# Mutating a nanobody against a cyanobacterial HEAT repeat protein

The target is a HEAT repeat domain-containing protein from Cyanophyceae, possibly a single domain of it.

Target sequence: MDKSIKVDSVVGGVLSTGEVGRDIVVNNLAAEEKTTLKEAAAEIKELLDRLSSTYPTTTVEEKANVAAKAIEEIKKKPDSKAKVFKALKAGGKAALIKLTDHPVIDILVSMLESLLKDGK

Starting nanobody: DVQLVESGGGLVQAGGSLRLSCAASGFTSIDLYDYWGRQAPGKGREWVSGIIVGDGSTAYASSVKGRFTISRDNAKNTLYLQMNNLKPEDTALYYCAKYALDDDRVYHYWGQGTQVTVSS

The predicted pose of the binder on its target:
């Protein structure tokens, strides 16, 4: 199978299933949910910082490549996968993006939503 | 294996329109990101537009924004590019490409392309 990466894109705002018109209020989350969000964000940020020290992230193509690598690494670590998906199922997409604060996070979270819909 | 087959290219006068299609076939995988790229004679490959499968977010290269529209029919696993107000500089071989998750690996696939020629 070919493995070359040639991608340049930026994720725009699009309505996602299940989250239409709903505000996410991080301060009103249960303590467990806040902890899961913070842990997921910290693990994602650490992963993306490490990948972006090795791979460029200037263009959208480069960001998509890093996001793809991040997905592979998240899937290899069941505890990390569980935390990330638990945070996304709780409607924490906006909070994860804000807490992680990384150029690749928008694309990564959008790709992760595909995995959520398929139950993976 | 996934096979990507582009169609809809051809010769068109400047100001005209074309609609490209990319039919995907093969074994089941989780699609993450679909895009169109192009390669003009004597130039490198250029990303044109992409769509994130999970949330439907779209992005466009500045040279085509407002003129081209990417879309995807999820049921048919078919990617489209509506190209309006075509210019001679849009002349290129257009190819579709896909990032898809199969098992625990993200694969990058691309088609052979369809020729678009815009005469002045």

The site is mostly helical, spanning target residues V60 to K75 and I107 to K120, along with K93. It mixes nonpolar side chains, such as target I71, M111 and L115, with charged ones, such as target E61, E72 and K75.

All structures and binding outcomes here are computer predictions, not measurements. Numbering is sequential along each chain rather than by an antibody scheme, and residues belong to the binder unless called the target's. Each mutant is made from and compared with the running best, initially the starting nanobody.

## S57M

Q: What happens when CDR2's small S57 becomes a long methionine?

A: Predicted affinity falls. S57 rests against target V11, whereas the mutant cannot be placed reliably. Methionine may be too bulky here.

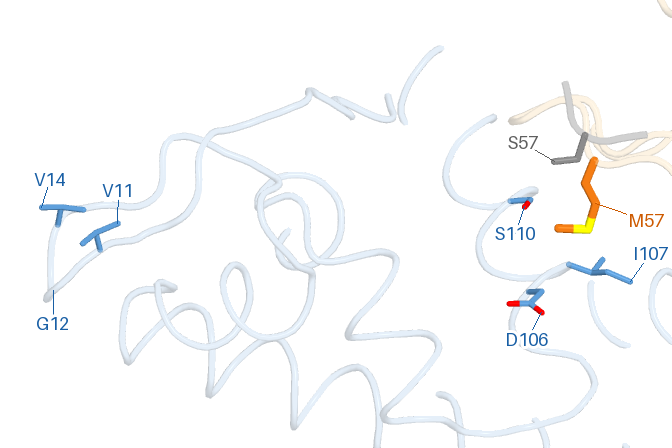
S57M, with the old side chain gray, the new one orange, and target residues including V11, I107 and S110 blue. Each close-up shows one of several predicted models, with close polar atoms joined by dashes; the text counts only contacts that most of the models share.

## R105W

Q: How does tryptophan compare with arginine at CDR3 position 105?

A: It is predicted to be strongly deleterious. R105 only grazes target E72, and the mutant has no dependable pose. So light a contact hardly explains the loss, though attraction between the opposite charges may matter.

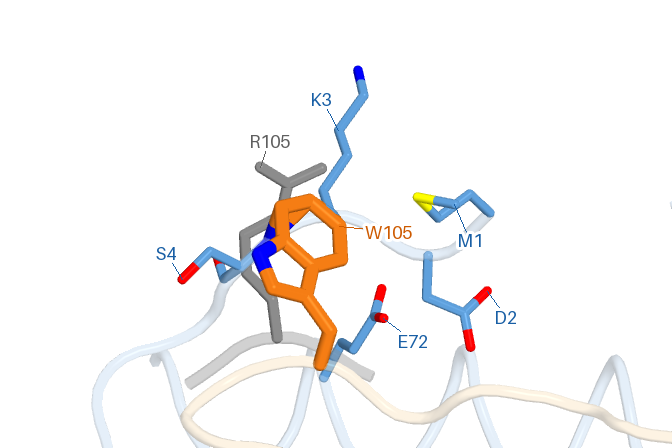
R105W near target K3, S4 and E72.

## G54A/R105T

Q: What comes of pairing alanine at CDR2 position 54 with threonine at 105?

A: The pair underperforms in silico. The G54 backbone hydrogen-bonds to target S114 and K117, and R105 lies by target E72. The new contacts are uncertain, and this mutant cannot separate the added methyl group from the lost arginine.

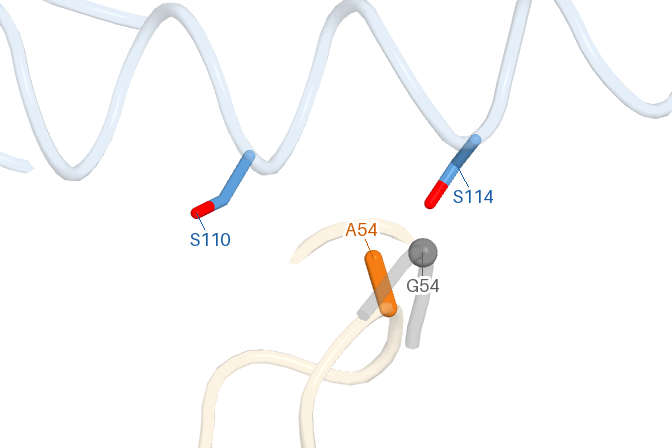
G54A beside target S110 and S114.

## R105G

Q: What if position 105 has no side chain?

A: Predicted affinity drops steeply, and no trustworthy pose emerges. Since both a large ring and glycine fare badly, arginine's positive charge near target E72 seems more relevant than size alone.

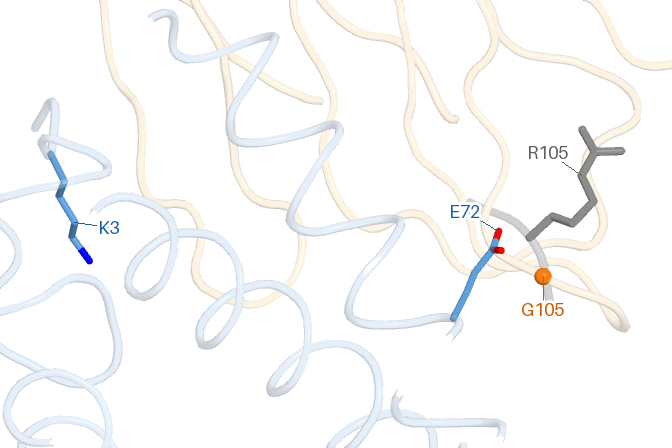
R105G with target K3 and E72.

## L101Y

Q: How does tyrosine fare in place of CDR3's L101?

A: Predicted affinity rises, making this the running best. Leucine touches target K75 and L115; tyrosine keeps both and also reaches target I71. Its broad ring probably covers more nonpolar surface, although the pose shifts too, so the gain may not be wholly local.

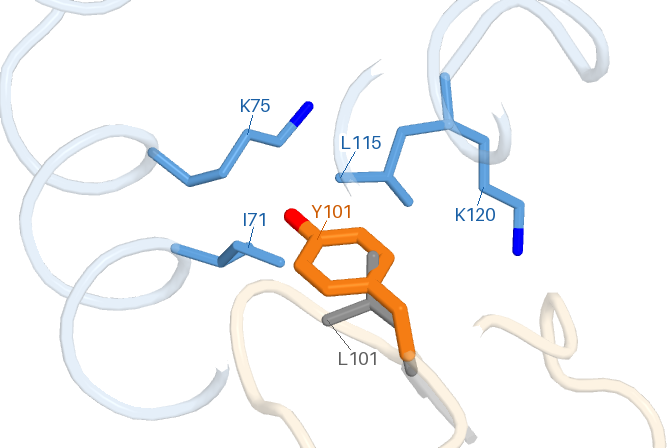
L101Y among target I71, K75, L115 and K120.

## D55G/A59H

Q: What follows from glycine at 55 and histidine at 59, both in CDR2?

A: They are predicted to diminish binding greatly. D55 forms a salt bridge with target K93 and a hydrogen bond with target S110, and glycine keeps neither. Position 59 makes no lasting contact before or after, while V106 loses its packing against target E72. The missing polar bonds are a plausible cause, but neither mutation is tested alone.

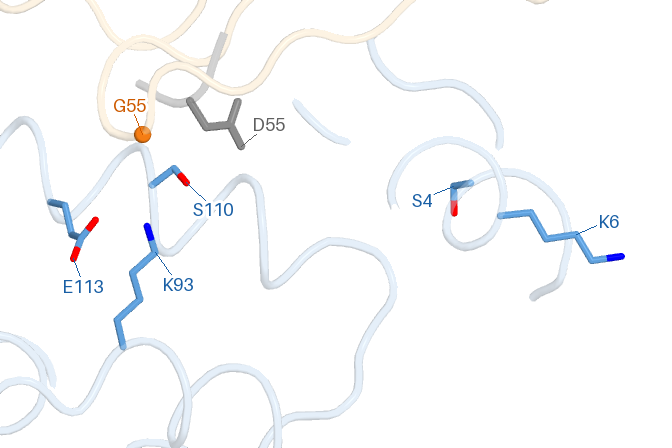
D55G near target K93, S110 and E113.

## Y101H

Q: What does the smaller ring of histidine do at 101?

A: Predicted affinity decreases sharply. Y101 lies against target I71, K75 and L115, while the mutant's placement is unresolved. A smaller, more polar ring probably covers that patch poorly.

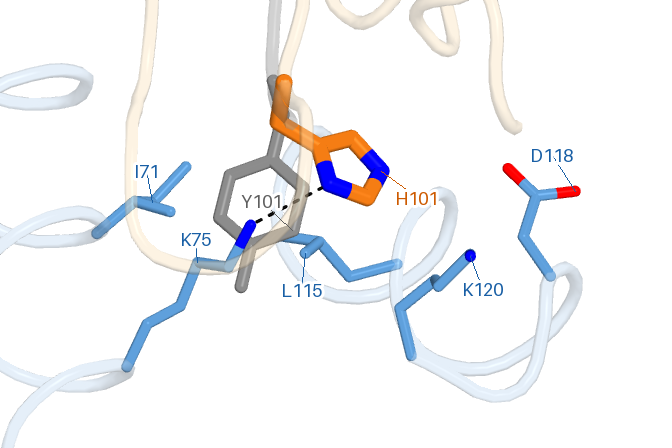
Y101H with target I71, K75 and L115.

## Y101K

Q: And lysine at the same position?

A: Lysine is predicted to be highly deleterious. No reliable pose is found, but it would presumably bring positive charge beside target K75 and onto the nonpolar target I71 and L115. Leucine and tyrosine both offer this patch an uncharged, largely hydrophobic surface.

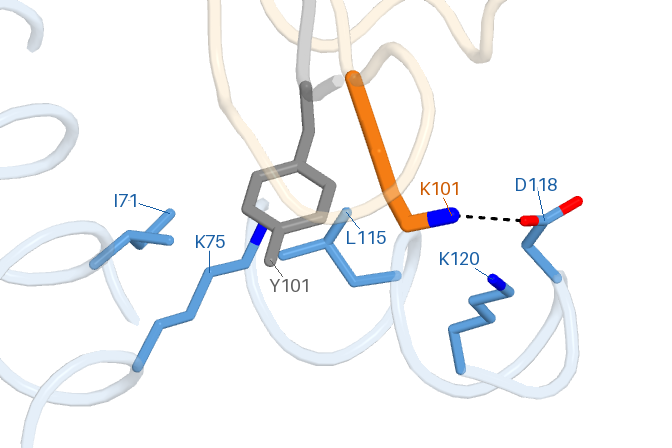
Y101K near target I71, K75, L115 and D118.

## Y99I

Q: What if CDR3's Y99 trades its ring for branched isoleucine?

A: The mutant underperforms badly in silico. Tyrosine spans target A64, N65, A68 and M111, of which isoleucine retains only A64. Y33 gains contact with target V60, but G54 loses its hydrogen bond to target K117. The ring's reach seems to link the two helical stretches.

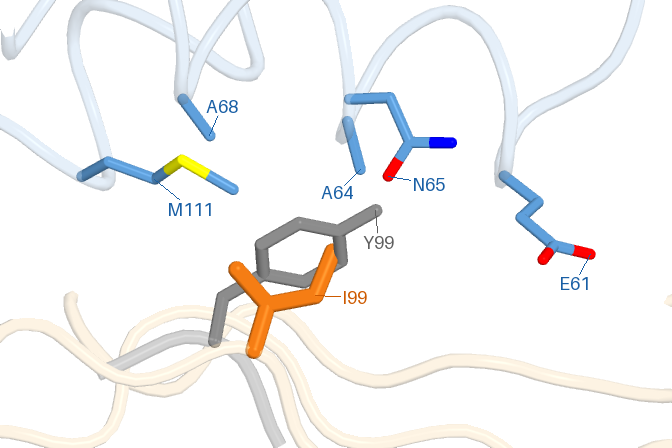
Y99I facing target A64, N65, A68 and M111.

## I52F

Q: What does phenylalanine do in place of CDR2's I52?

A: It is predicted to boost binding and joins L101Y in the running best. F52 keeps isoleucine's contacts with target I107 and S110 and adds target M111, whose methionine side chain is a natural partner for an aromatic ring. CDR1 may contribute as well: I30 now touches target S114, and the D31 backbone hydrogen-bonds to it.

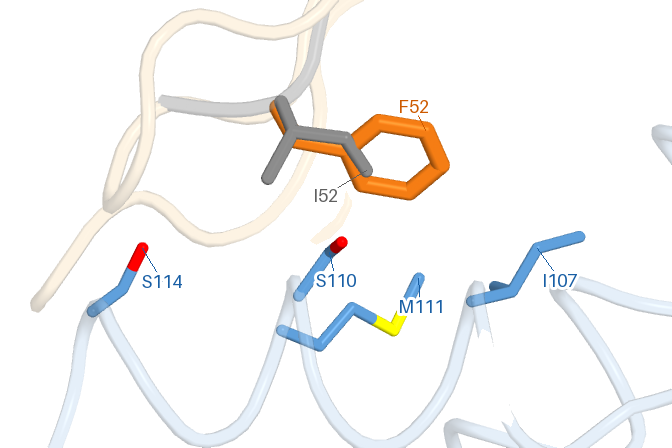
I52F beside target I107, S110, M111 and S114.

## S57T/H108L

Q: How do threonine at 57 and leucine at CDR3 position 108 fare together?

A: Predicted affinity increases, and both mutations are carried forward. Either residue at 57 merely brushes target S110, neither residue at 108 holds a stable contact, and Y99 loses touch with target N65. These contacts do not explain the gain.

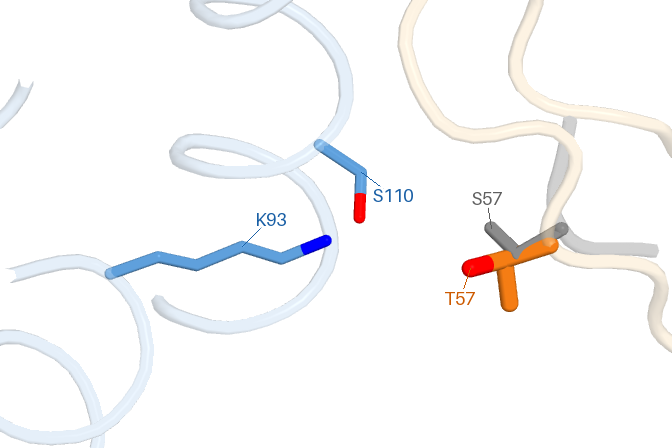
S57T near target K93 and S110.

## L32W/F52Y

Q: What happens with tryptophan at CDR1 position 32 and tyrosine at 52?

A: Predicted affinity falls a long way. L32 nestles against target M111 and L115, and F52 against target I107, S110 and M111. The mutant cannot be positioned with confidence. Extra bulk or a buried hydroxyl could disturb this mostly nonpolar patch, and either mutation might be responsible.

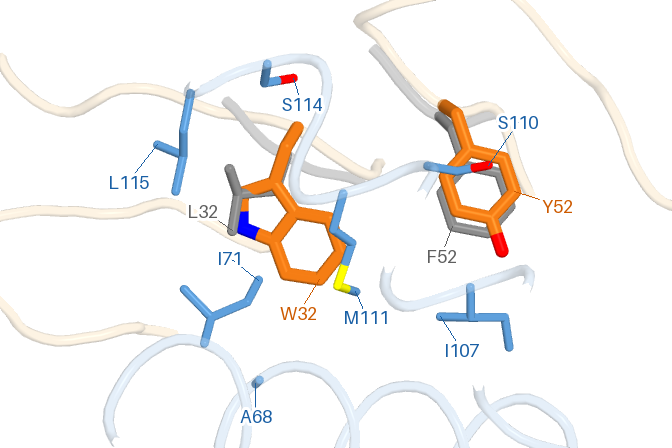
L32W/F52Y laid onto the earlier design's pose, with target I107, S110, M111 and L115.

## D55N

Q: What if D55 becomes its uncharged counterpart, asparagine?

A: The mutation is predicted to be neutral, so D55 stays. Aspartate's bonds to target K93 and S110 give way to a hydrogen bond and packing with target E113. Elsewhere, Y95 hydrogen-bonds to target E61 and Y99 regains target N65. The new contacts apparently offset the lost salt bridge.

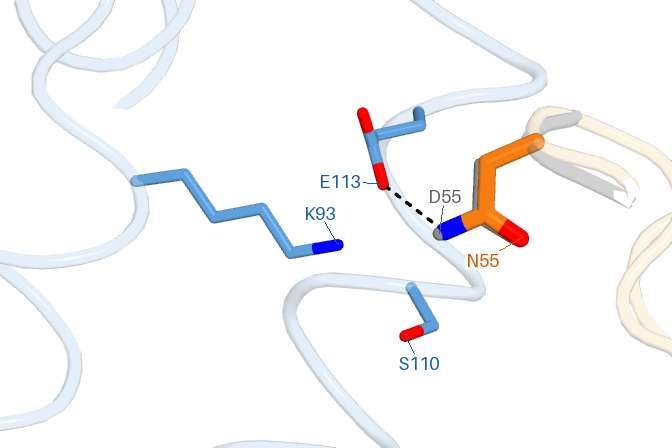
D55N, with the old binder laid onto the new pose, near target K93, S110 and E113.

## T57S

Q: What does returning position 57 to serine do?

A: Predicted affinity is essentially unchanged, and the running best keeps T57. Both side chains only skim target S110. Because this mutant retains L108, it suggests that H108L supplied the earlier gain, by a route the contacts do not reveal.

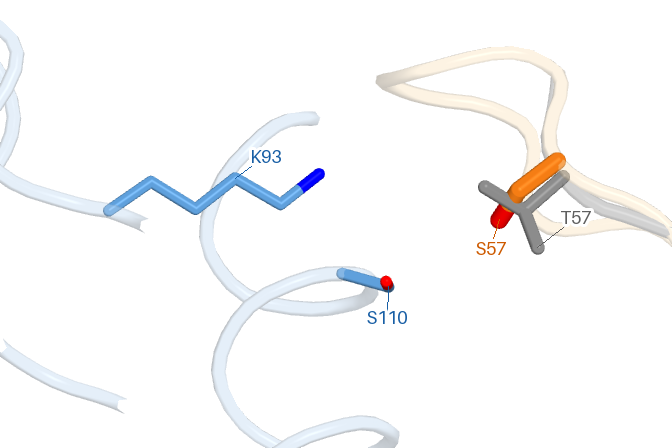
T57S with target K93 and S110.

## G54A

Q: How does alanine at 54 fare on its own?

A: It is predicted to diminish binding. A54 preserves the backbone hydrogen bonds to target S114 and K117 and adds packing against both and against target E113. However, F52 loses target M111, while D55 loses target S110 and approaches the like-charged target E113. The methyl group seems to gain its contacts by displacing its neighbours.

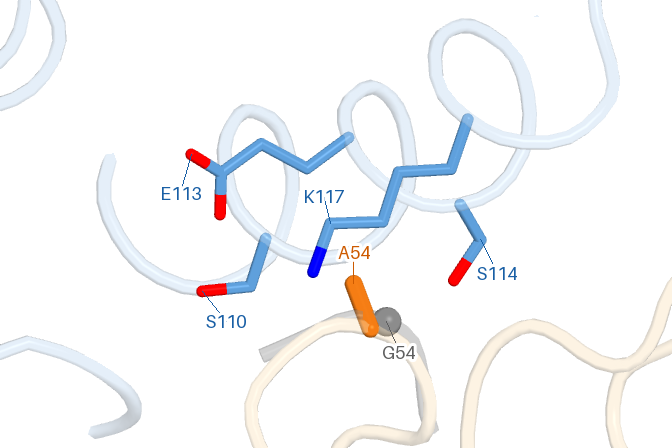
G54A, with the old binder laid onto the new pose, beside target E113, S114 and K117.

## F52I/R105T

Q: What results from restoring isoleucine at 52 alongside threonine at 105?

A: This mutant underperforms by a wide margin in silico. I52 no longer reaches target M111, and I30 and D31 lose target S114. R105 forms a salt bridge with target E72 in the running best, whereas threonine scarcely meets it. Earlier single mutations suggest that both losses matter, in unknown shares.

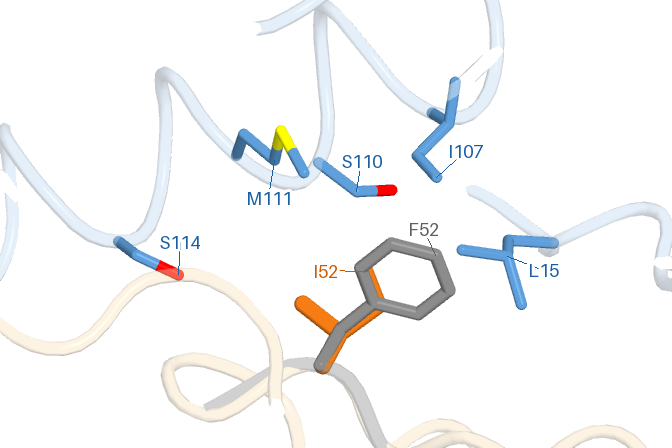
F52I, with the old binder laid onto the new pose, among target I107, S110, M111 and S114.

## Y35W

Q: How does tryptophan compare with CDR1's Y35?

A: The swap is predicted to be neutral, and Y35 remains. Tryptophan still lies against target E61, though tyrosine's hydrogen bond to it disappears, as does its contact with framework W47. That hydrogen bond appears dispensable, at least with another ring in place.

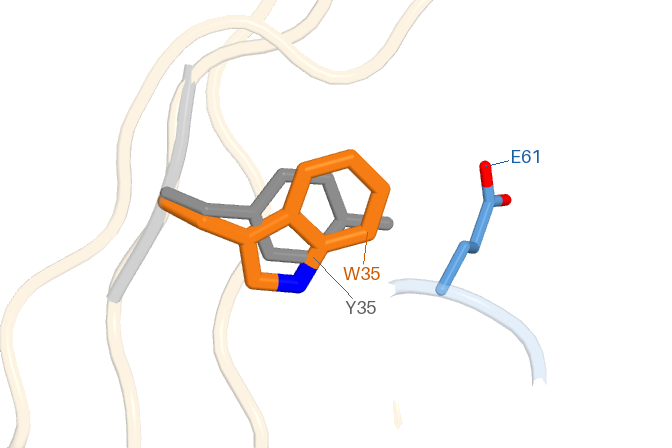
Y35W next to target E61.

## L32K

Q: What happens when L32 becomes lysine?

A: Predicted affinity decreases greatly. Leucine sits against target M111 and L115, and the mutant yields no convincing pose. Burying a charge between these hydrophobic side chains is probably costly.

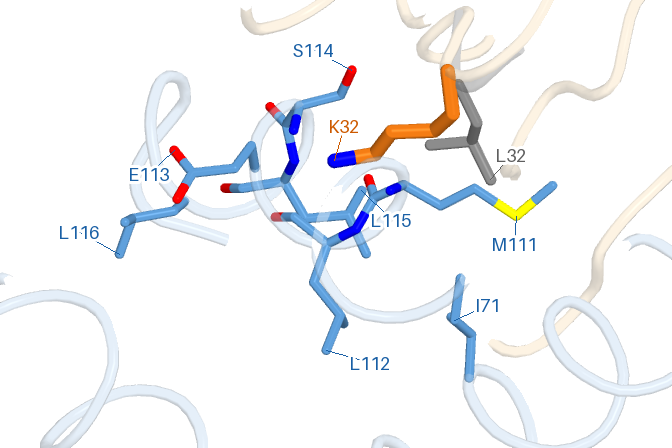
L32K laid onto the earlier design's pose, near target I71, M111 and L115.

## I52F/S57T/L101Y/H108L

The overall best design carries these four mutations and far outperforms the starting nanobody in silico, with a confidently predicted interface.

Final sequence: DVQLVESGGGLVQAGGSLRLSCAASGFTSIDLYDYWGRQAPGKGREWVSGIFVGDGTTAYASSVKGRFTISRDNAKNTLYLQMNNLKPEDTALYYCAKYAYDDDRVYLYWGQGTQVTVSS

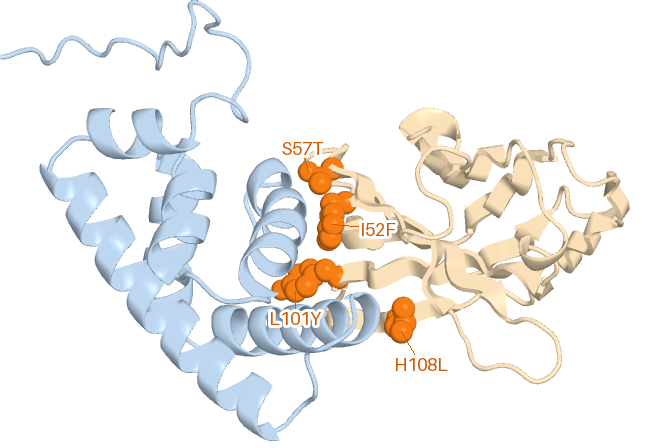
The whole final complex, with the target pale blue, the binder pale orange and the side chains of I52F/S57T/L101Y/H108L as orange spheres.

## What this target wants from a binder

The predictions favor hydrophobic and aromatic coverage around target M111 and L115. That means phenylalanine at 52 reaching target I107 and M111, tyrosine at 99 spanning target A64, A68 and M111, and tyrosine at 101 over target I71, K75 and L115. Leucine at 32 meets both target M111 and L115.

Around this core, they favor arginine at 105 by target E72, glycine at 54 with its backbone bonded to target S114 and K117, and aspartate or asparagine at 55. Tyrosine or tryptophan serves at 35, and serine or threonine at 57. Leucine at 108 appears helpful without a steady contact. I30, Y33, W47 and V106 also line the interface, but their preferences are untested.

The predictions disfavor lysine at 32 or 101, histidine at 101, isoleucine in place of the ring at 99, alanine at 54, methionine at 57 and every replacement tried for R105. Added bulk seems worthwhile where it extends nonpolar contact without dislodging its neighbours.